Editing a minibinder against a YegP family protein

The target is a YegP family protein from Planctomycetaceae, possibly a single domain of it.

Target sequence: MMFYVYRDEDGYWRWRLVTASNQVLAQSPRAYHQKDDCRAVIQLVRNCGIARVHEIPVQMPLEQVPGNQVVKASL

Starting binder sequence: MSAEILKMAIEDLYVILQELAKKFGLPEELVEKAARNAAKELAKGGDEETLRKVLSYFGDVFRAFIEEAEKKE

Here is the predicted structure of the unmutated complex.
């Protein structure tokens, strides 16, 4: 899965998330005035979605049931 | 880097999750539950720690939805 950054027709920055089969799963609902802001948002979204467990091995707030309060993973 | 970037990520992710739920028939209640939890935290204040916590609520739903959406393709 890949994030693509591009300029829209007004020259503002947007992103889209694309599968290996080149289907768009998601796209930014806003235009960003600065490319670096667009990249920063992508990094935050990507860290939530695909690779969290490499940071802190014991306390992993992302392993809880979706939509519930944060529940620490059991041992 | 800044609370503004975190707020943008939170807002954008909330919209994206609603769209994914609709497009792939995933449980919208999970998105709304995360939104209710986020609102409760934000009532305490909007510092960076709180914003990152709120982002993680939506992030957990996002990871689950991405996994399910890939199964349905």
């Amino acid at each position: 899965m890949m994030f693509y950054v591009y300029r829209d027709e007004d020259g503002y920055w947007r992103w889209r998330l694309v599968t290996a089969s080149n289907q768009v799963l998601a796209q930014s609902p806003r235009a960003y005035h600065q490319k670096d802001d667009c990249r920063a948002v992508i990094q935050l979204v990507r860290n939530c979605g695909i690779a969290r467990v490499h940071e802190i091995p014991v306390q992993m707030p992302l392993e809880q049931v979706p939509g519930n309060q944060v529940v620490k993973a059991s041992l | 880097m800044s609370a503004e970037i975190l707020k943008m990520a939170i807002e954008d992710l909330y919209v994206i999750l609603q769209e994914l739920a609709k497009k792939f028939g995933l449980p919208e209640e999970l998105v709304e539950k995360a939104a209710r939890n986020a609102a409760k935290e934000l009532a305490k204040g909007g510092d960076e720690e709180t914003l990152r916590k709120v982002l993680s609520y939506f992030g957990d739903v996002f990871r689950a939805f991405i996994e399910e959406a890939e199964k349905k393709e």

Every structure and binding outcome here comes from computation, and none from measurement.

Round 1. Does the binder gain or lose affinity with Asp12 to Glu, Lys33 to Ile, Phe62 to Glu and Arg63 to Glu? Prediction: It loses a great deal, so the starting design remains the template, the best so far, on which edits are made. The variant cannot be placed reliably on the target. In the template, binder Asp12 pairs with target Arg30, and binder Phe62 lies against target Leu17, Val45 and Gly49. A charge in that greasy patch is probably costly, though the four edits cannot be separated.

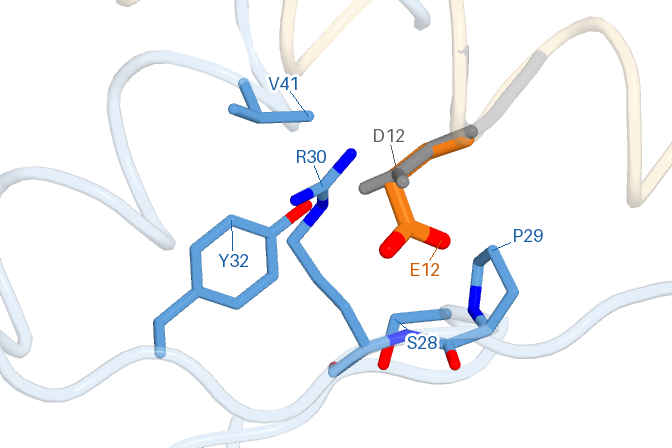
Asp12 to Glu, overlaid on the template's pose near target Pro29, Arg30 and Tyr32, with the old side chain gray, the new one orange and target residues blue. Dashes in these pictures mark polar contacts in a single prediction; some don't hold up in repeat predictions, and the text doesn't count them.

Round 2. Is binding enhanced by Val15 to Leu, Ile16 to Pro, Phe24 to Tyr and Leu30 to Ile? Prediction: No, it is greatly diminished. No dependable binding arrangement emerges. Binder Ile16, in the first helix, normally rests on target Trp15 and Pro29. Proline cannot donate a backbone hydrogen bond and tends to bend helices, making it the likeliest culprit.

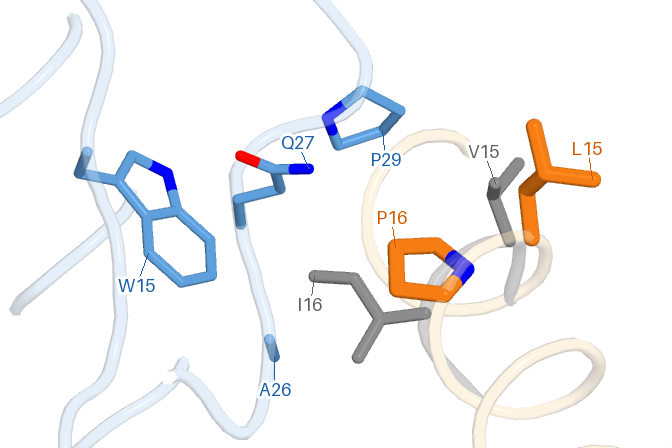
Ile16 to Pro and Val15 to Leu, overlaid on the template's pose near target Trp15 and Pro29.

Round 3. Does Val15 to Ile compromise binding? Prediction: No, binding is intact but no better, and the template keeps valine. Both side chains reach from the first helix to target Pro29, so the extra carbon seems to add little.

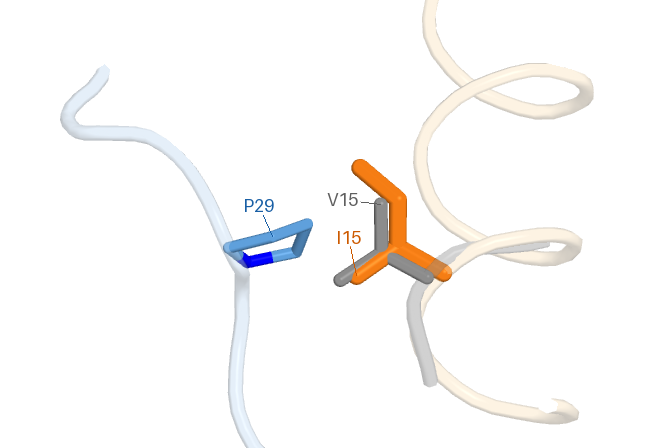
Val15 to Ile beside target Pro29.

Round 4. Is affinity gained or lost with Ile5 to Ser and Ala69 to Asn? Prediction: Much is lost. The variant finds no convincing position. In the template, Ile5 of the first helix covers target Asp37 and Ala40, while Ala69 of the third only grazes target Leu25. Both edits make a nonpolar side chain polar, and losing isoleucine's bulk plausibly matters more.

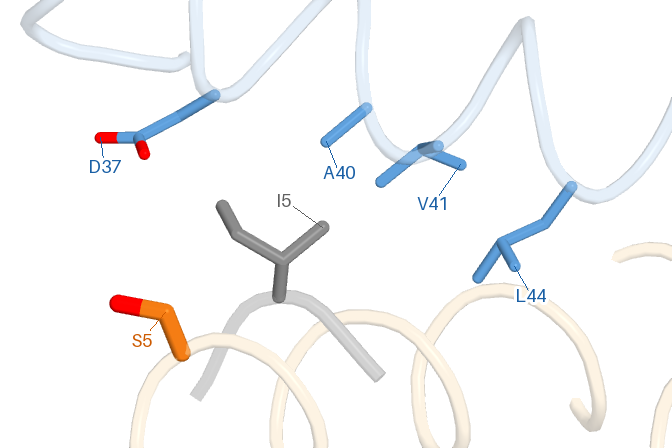
Ile5 to Ser near target Asp37, Ala40, Val41 and Leu44.

Round 5. Do Gly59 to His, Asp60 to Pro, Arg63 to Lys and Ile66 to Thr enhance binding? Prediction: No, they diminish it. All lie in the binder's third helix. Position 63 lets go of target Gly49, and position 66 trades packing against target Met1 and Leu25 for a faint touch on target Ile50. The binder shifts, and its Ile5 and Leu6 lose their contacts as other first-helix contacts form. The smaller, more polar threonine or strain from proline could be responsible.

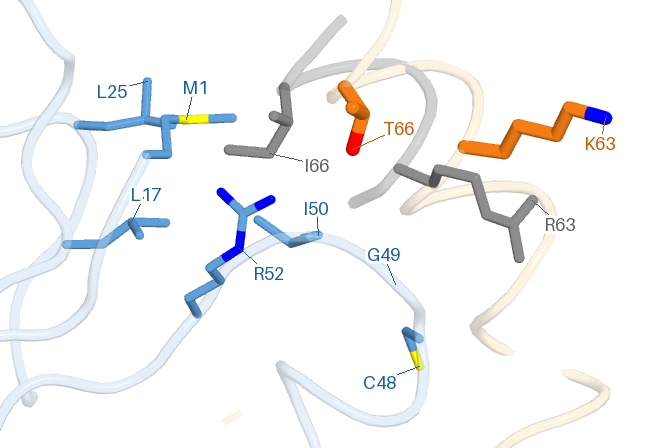
Ile66 to Thr and Arg63 to Lys near target Met1, Leu25, Gly49 and Ile50.

Round 6. Is binding compromised by Glu4 to Arg and Gly59 to Ser? Prediction: No, it is strengthened, and both edits enter the template. Binder Glu4 has no lasting partner, whereas arginine there forms a salt bridge with target Asp37. Binder position 59 moves its light touch from target Cys48 to Asn47, and the third helix repacks, with its Phe62 leaving target Gly49 and gaining target Ala26 and Ile50. The charge pair, the repacking or both may account for the gain.

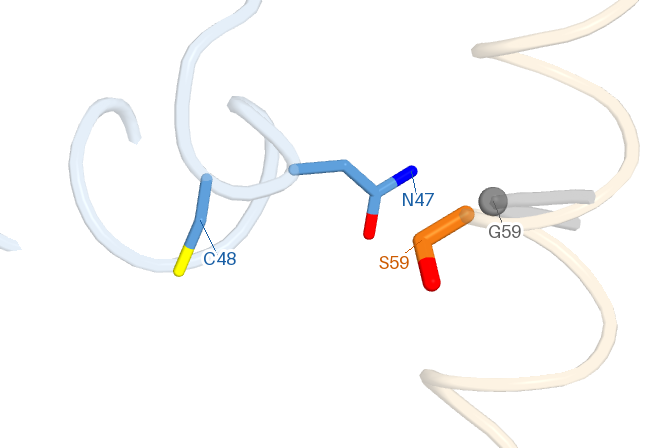
Gly59 to Ser beside target Asn47 and Cys48.

Round 7. Does the Phe62 to Leu variant gain or lose affinity? Prediction: It loses heavily. The binder's phenylalanine spans target Ala26, Val45 and Ile50, while leucine reaches only the last. Since this edit stands alone, it suggests that being hydrophobic is not enough here and that the patch needs the ring's size and shape.

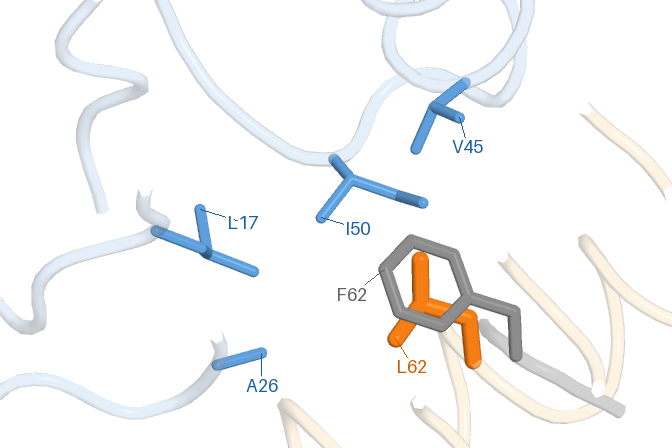
Phe62 to Leu among target Leu17, Ala26, Val45 and Ile50.

Round 8. Is binding enhanced by Lys23 to Leu and Glu70 to Ser? Prediction: No, it is sharply diminished. The variant's placement is uncertain. In the template, Lys23 of the first helix donates a hydrogen bond to the backbone of target Val24, which a leucine side chain cannot do. Binder Glu70 only brushes target Met1 and Leu25, so the lysine edit is the stronger suspect.

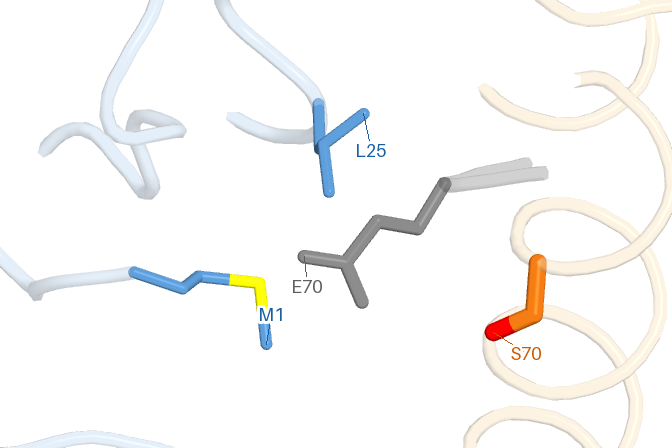
Glu70 to Ser, overlaid on the template's pose near target Met1 and Leu25.

Round 9. Do Ala9 to Met and Leu20 to Ile compromise binding? Prediction: Yes, severely. In the binder's first helix, position 9 keeps target Leu44 and adds Ala40, while position 20 moves from the edge of target Leu25 onto Ala26. However, binder Met1 loses target Ala40 and Leu44, and binder Ile5 loses target Asp37. The longer side chain at 9 may crowd its neighbors, but the contacts do not clearly explain so large a drop.

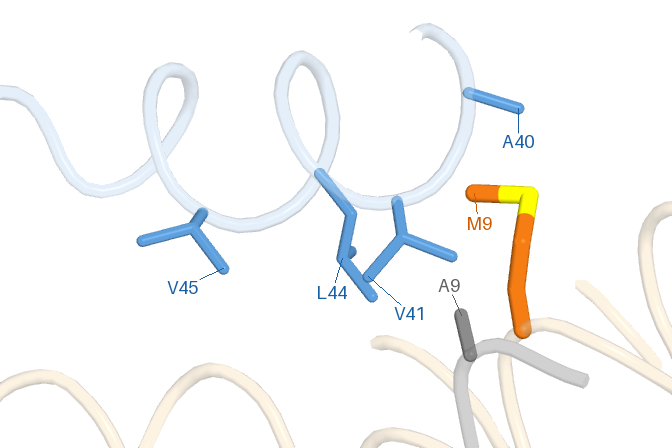
Ala9 to Met near target Ala40, Val41, Leu44 and Val45.

Round 10. Does affinity rise or fall with Ile5 to Tyr, Glu11 to Tyr, Leu13 to Phe and Leu55 to Val? Prediction: It falls steeply. Binder positions 5, 13 and 55 keep their partners on the target's helix. Yet the salt bridges from binder Glu11 to target Arg30 and from binder Arg4 to target Asp37 disappear. The bulky rings may disturb how the first helix sits, though no single edit can be blamed.

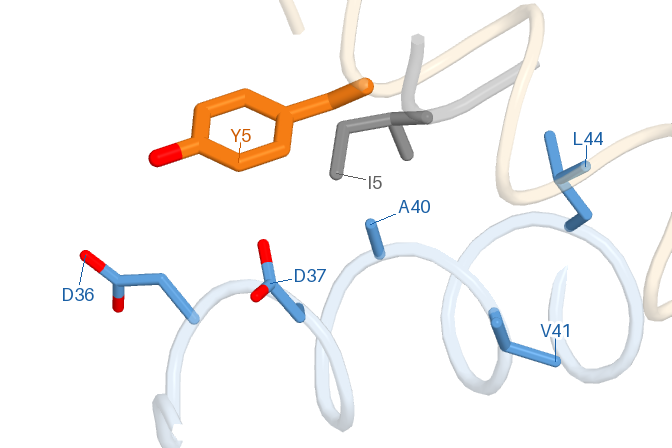
Ile5 to Tyr near target Asp37, Ala40 and Leu44.

Round 11. Is binding enhanced by Met1 to Ser on the binder? Prediction: Yes, enhanced, and serine joins the template. The methionine, at the binder's tip, leans on target Ala40 and Leu44, while serine makes no persistent contact. The contacts therefore do not explain the improvement.

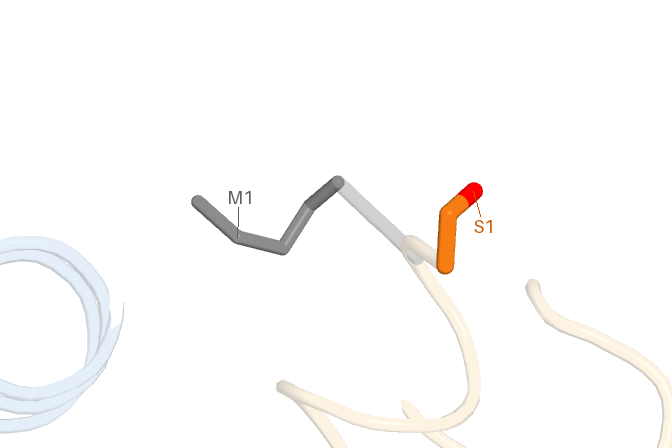
Met1 to Ser, with the old binder overlaid on the new pose and no target residue close enough to draw.

Round 12. Do Val15 to Ile, Leu20 to Met, Ala64 to Lys and Glu73 to Gln compromise binding? Prediction: They do not; they strengthen it, and all four are carried forward. Binder Met20 settles against target Leu25, which leucine only skims, while binder Ile66 gives up that partner. Binder Ile15 stays on target Pro29, and position 64 remains without a partner. At the binder's tail, Gln73 keeps target Gln23 but lacks glutamate's hydrogen bonds to target Thr19 and Ser21. Flexible methionine may fit better, but its contribution is not isolated.

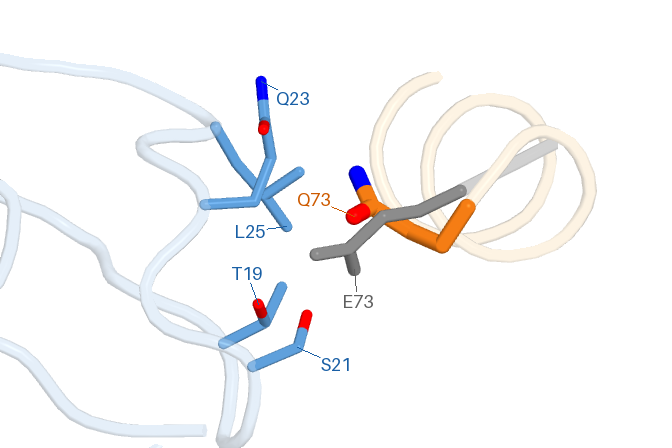
Glu73 to Gln near target Thr19, Ser21, Gln23 and Leu25.

Round 13. Is affinity gained or lost with Asp12 to Ser, Leu13 to Val, Phe24 to Leu and Glu70 to Gln? Prediction: Affinity drops. Binder position 12 gives up its salt bridge to target Arg30 and hydrogen bond to target Tyr32, meeting target Trp15 instead as the binder shifts. Binder positions 13 and 24 keep their partners, while 70 leaves target Met1. Losing aspartate's polar anchor is a plausible cause.

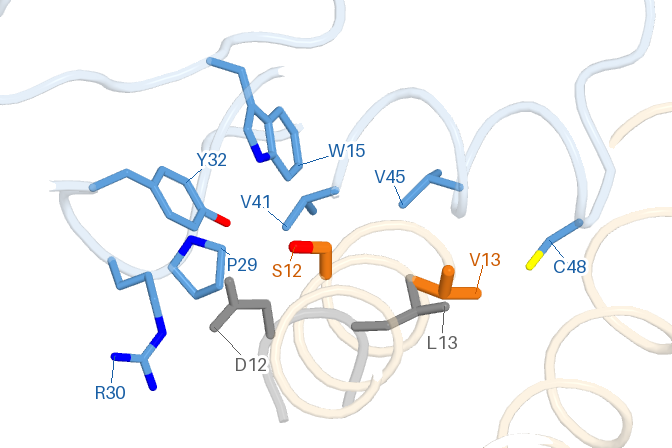
Asp12 to Ser and Leu13 to Val near target Trp15, Arg30, Tyr32 and Val45.

Round 14. Does Pro27 to Ser enhance binding? Prediction: No, it is essentially unaltered, and the template stands. Neither residue engages the target from this binder loop, which apparently can do without proline's rigidity.

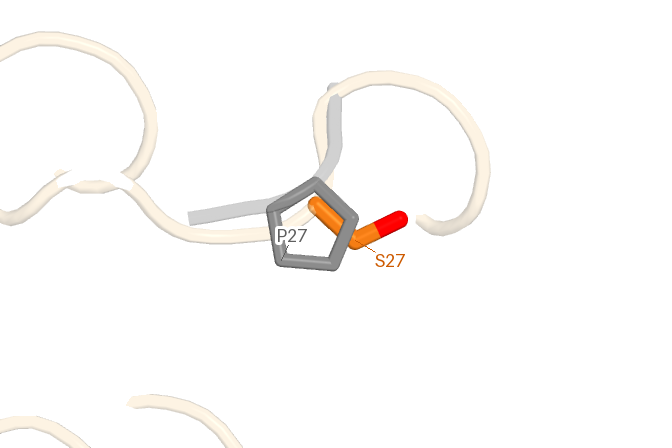
Pro27 to Ser, with no target residue near enough to draw.

Round 15. Does Gln18 to Thr compromise binding? Prediction: No, binding holds at about the same level, and the edit is not kept. This position lies in the binder's first helix, but neither side chain has a steady target partner, which probably explains the tolerance.

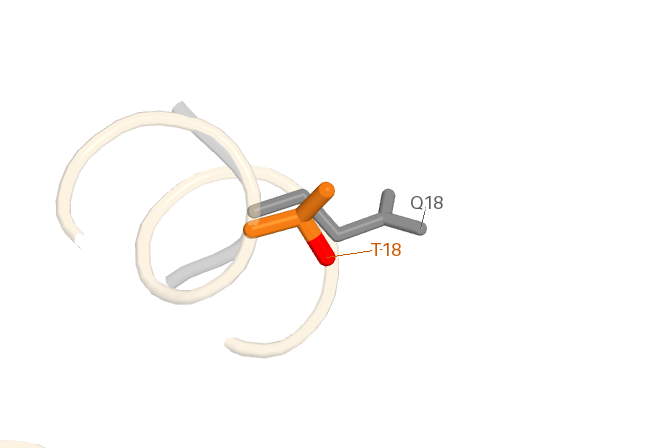
Gln18 to Thr, with no target residue within drawing range.

Round 16. Does the binder gain or lose affinity with Arg4 to Glu, Ile16 to Val, Phe24 to Tyr and Tyr57 to Glu? Prediction: Neither; affinity is about the same, so the template stays. The salt bridge to target Asp37 goes, and binder Val16 keeps target Trp15 but misses Pro29. Binder Tyr24 retains target Leu25 and adds a hydrogen bond to the backbone of target Val24, while binder Phe62 gains target Phe3 and Leu17. Binder position 57 stays out of contact. Gains may offset losses, or the salt bridge may matter little.

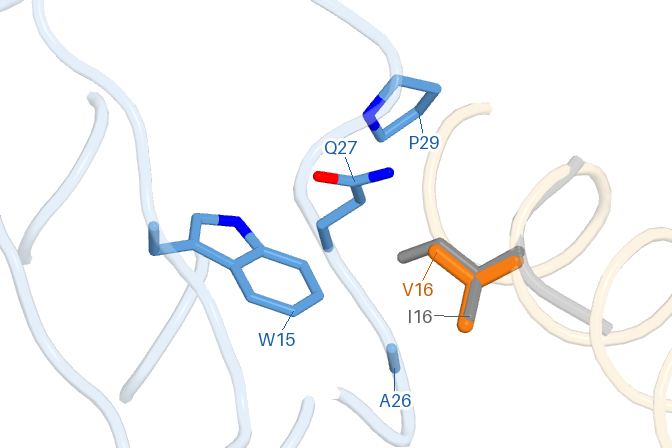
Ile16 to Val near target Trp15, Ala26, Gln27 and Pro29.

Round 17. Is binding enhanced by Asp12 to Ile? Prediction: No, it is drastically diminished. No trustworthy pose remains. The binder's aspartate nestles against target Pro29 and Arg30, pairs with that arginine's charge and accepts a hydrogen bond from target Tyr32. Isoleucine can supply neither polar interaction, so this lone edit points to Asp12 as an anchor.

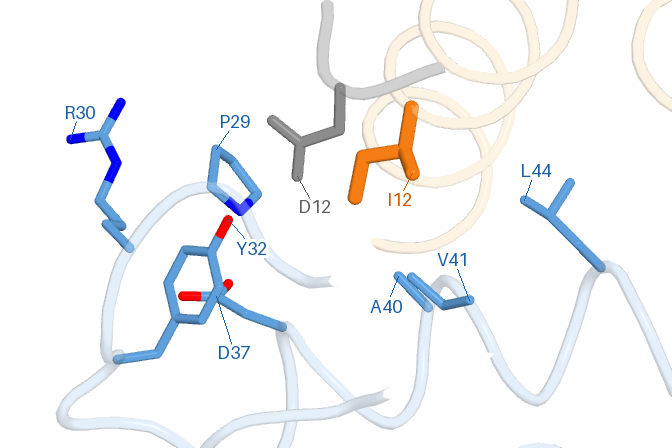
Asp12 to Ile near target Pro29, Arg30 and Tyr32.

Round 18. Does Leu55 to Ile compromise binding? Prediction: No, it is intact, though unimproved, and leucine stays. Either isomer reaches from the third helix to target Leu44, suggesting some freedom of shape. A new hydrogen bond from binder Ser59 to target Asn47 brings no evident benefit.

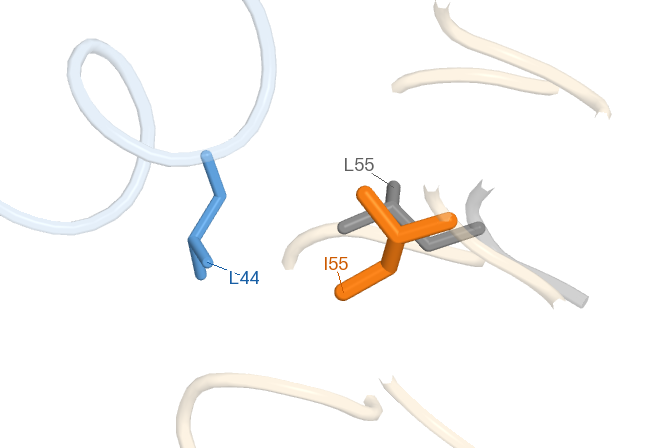
Leu55 to Ile beside target Leu44.

Round 19. Is affinity gained or lost with Glu11 to Asp? Prediction: Neither; it is essentially unchanged, and the template keeps glutamate. The shorter side chain hardly reaches target Arg30 and loses the salt bridge, while binder Arg63 gains a hydrogen bond to the backbone of target Asn47. The bridge from position 11 seems secondary, perhaps because binder Asp12 already engages that arginine.

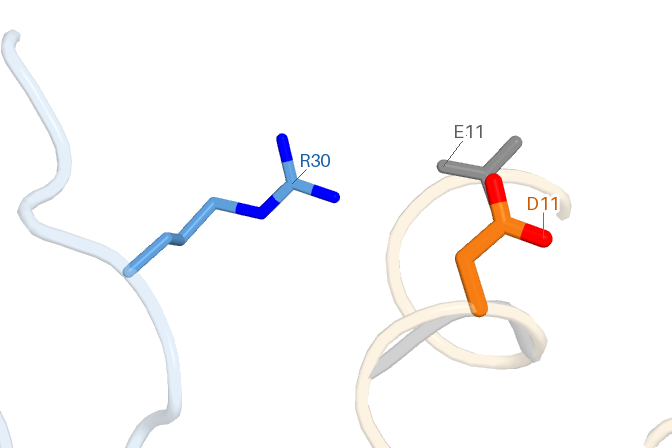
Glu11 to Asp beside target Arg30.

The best design overall is the template from round 12, which is predicted to bind far better than the start, in a confidently modelled interface. It carries Met1 to Ser, Glu4 to Arg, Val15 to Ile, Leu20 to Met, Gly59 to Ser, Ala64 to Lys and Glu73 to Gln.

Final binder sequence: SSARILKMAIEDLYIILQEMAKKFGLPEELVEKAARNAAKELAKGGDEETLRKVLSYFSDVFRKFIEEAEKKQ

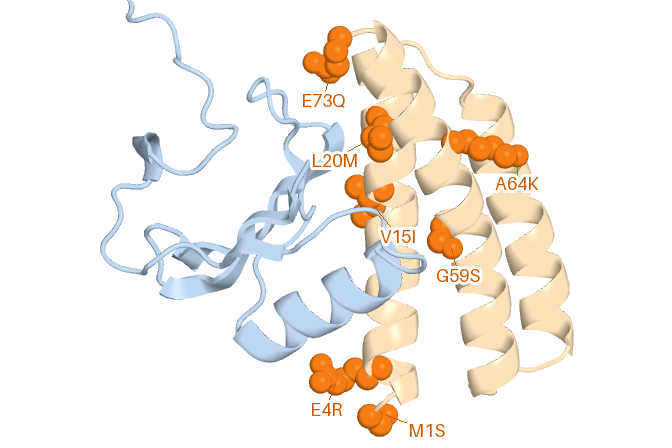
The whole final complex, with the target pale blue, the binder pale orange and side chains that differ from the start as orange spheres.

What, then, does this target want from a binder? The predictions most clearly favor aspartate at binder position 12, facing target Arg30 and Tyr32, and phenylalanine at 62, covering target Ala26, Val45 and Ile50. Around these they favor nonpolar side chains: binder Ile5, Ala9, Leu13 and Leu55 along the target's helix, valine or isoleucine at 15 and 16 by target Pro29 and Trp15, and binder Met20, Phe24 and Ile66 over the patch formed by target Leu17 and Leu25. Serine is preferred to methionine at binder position 1, for reasons unclear. Support for binder Lys23, which bonds to the target's backbone, comes only from grouped edits, as it does for Arg4, Ser59 and most of the nonpolar positions.

The predictions argue against a hydrophobic replacement for binder Asp12 or a smaller or charged one for Phe62. Less directly, they also disfavor proline within the contacting helices and added bulk at binder positions 5, 9 and 13.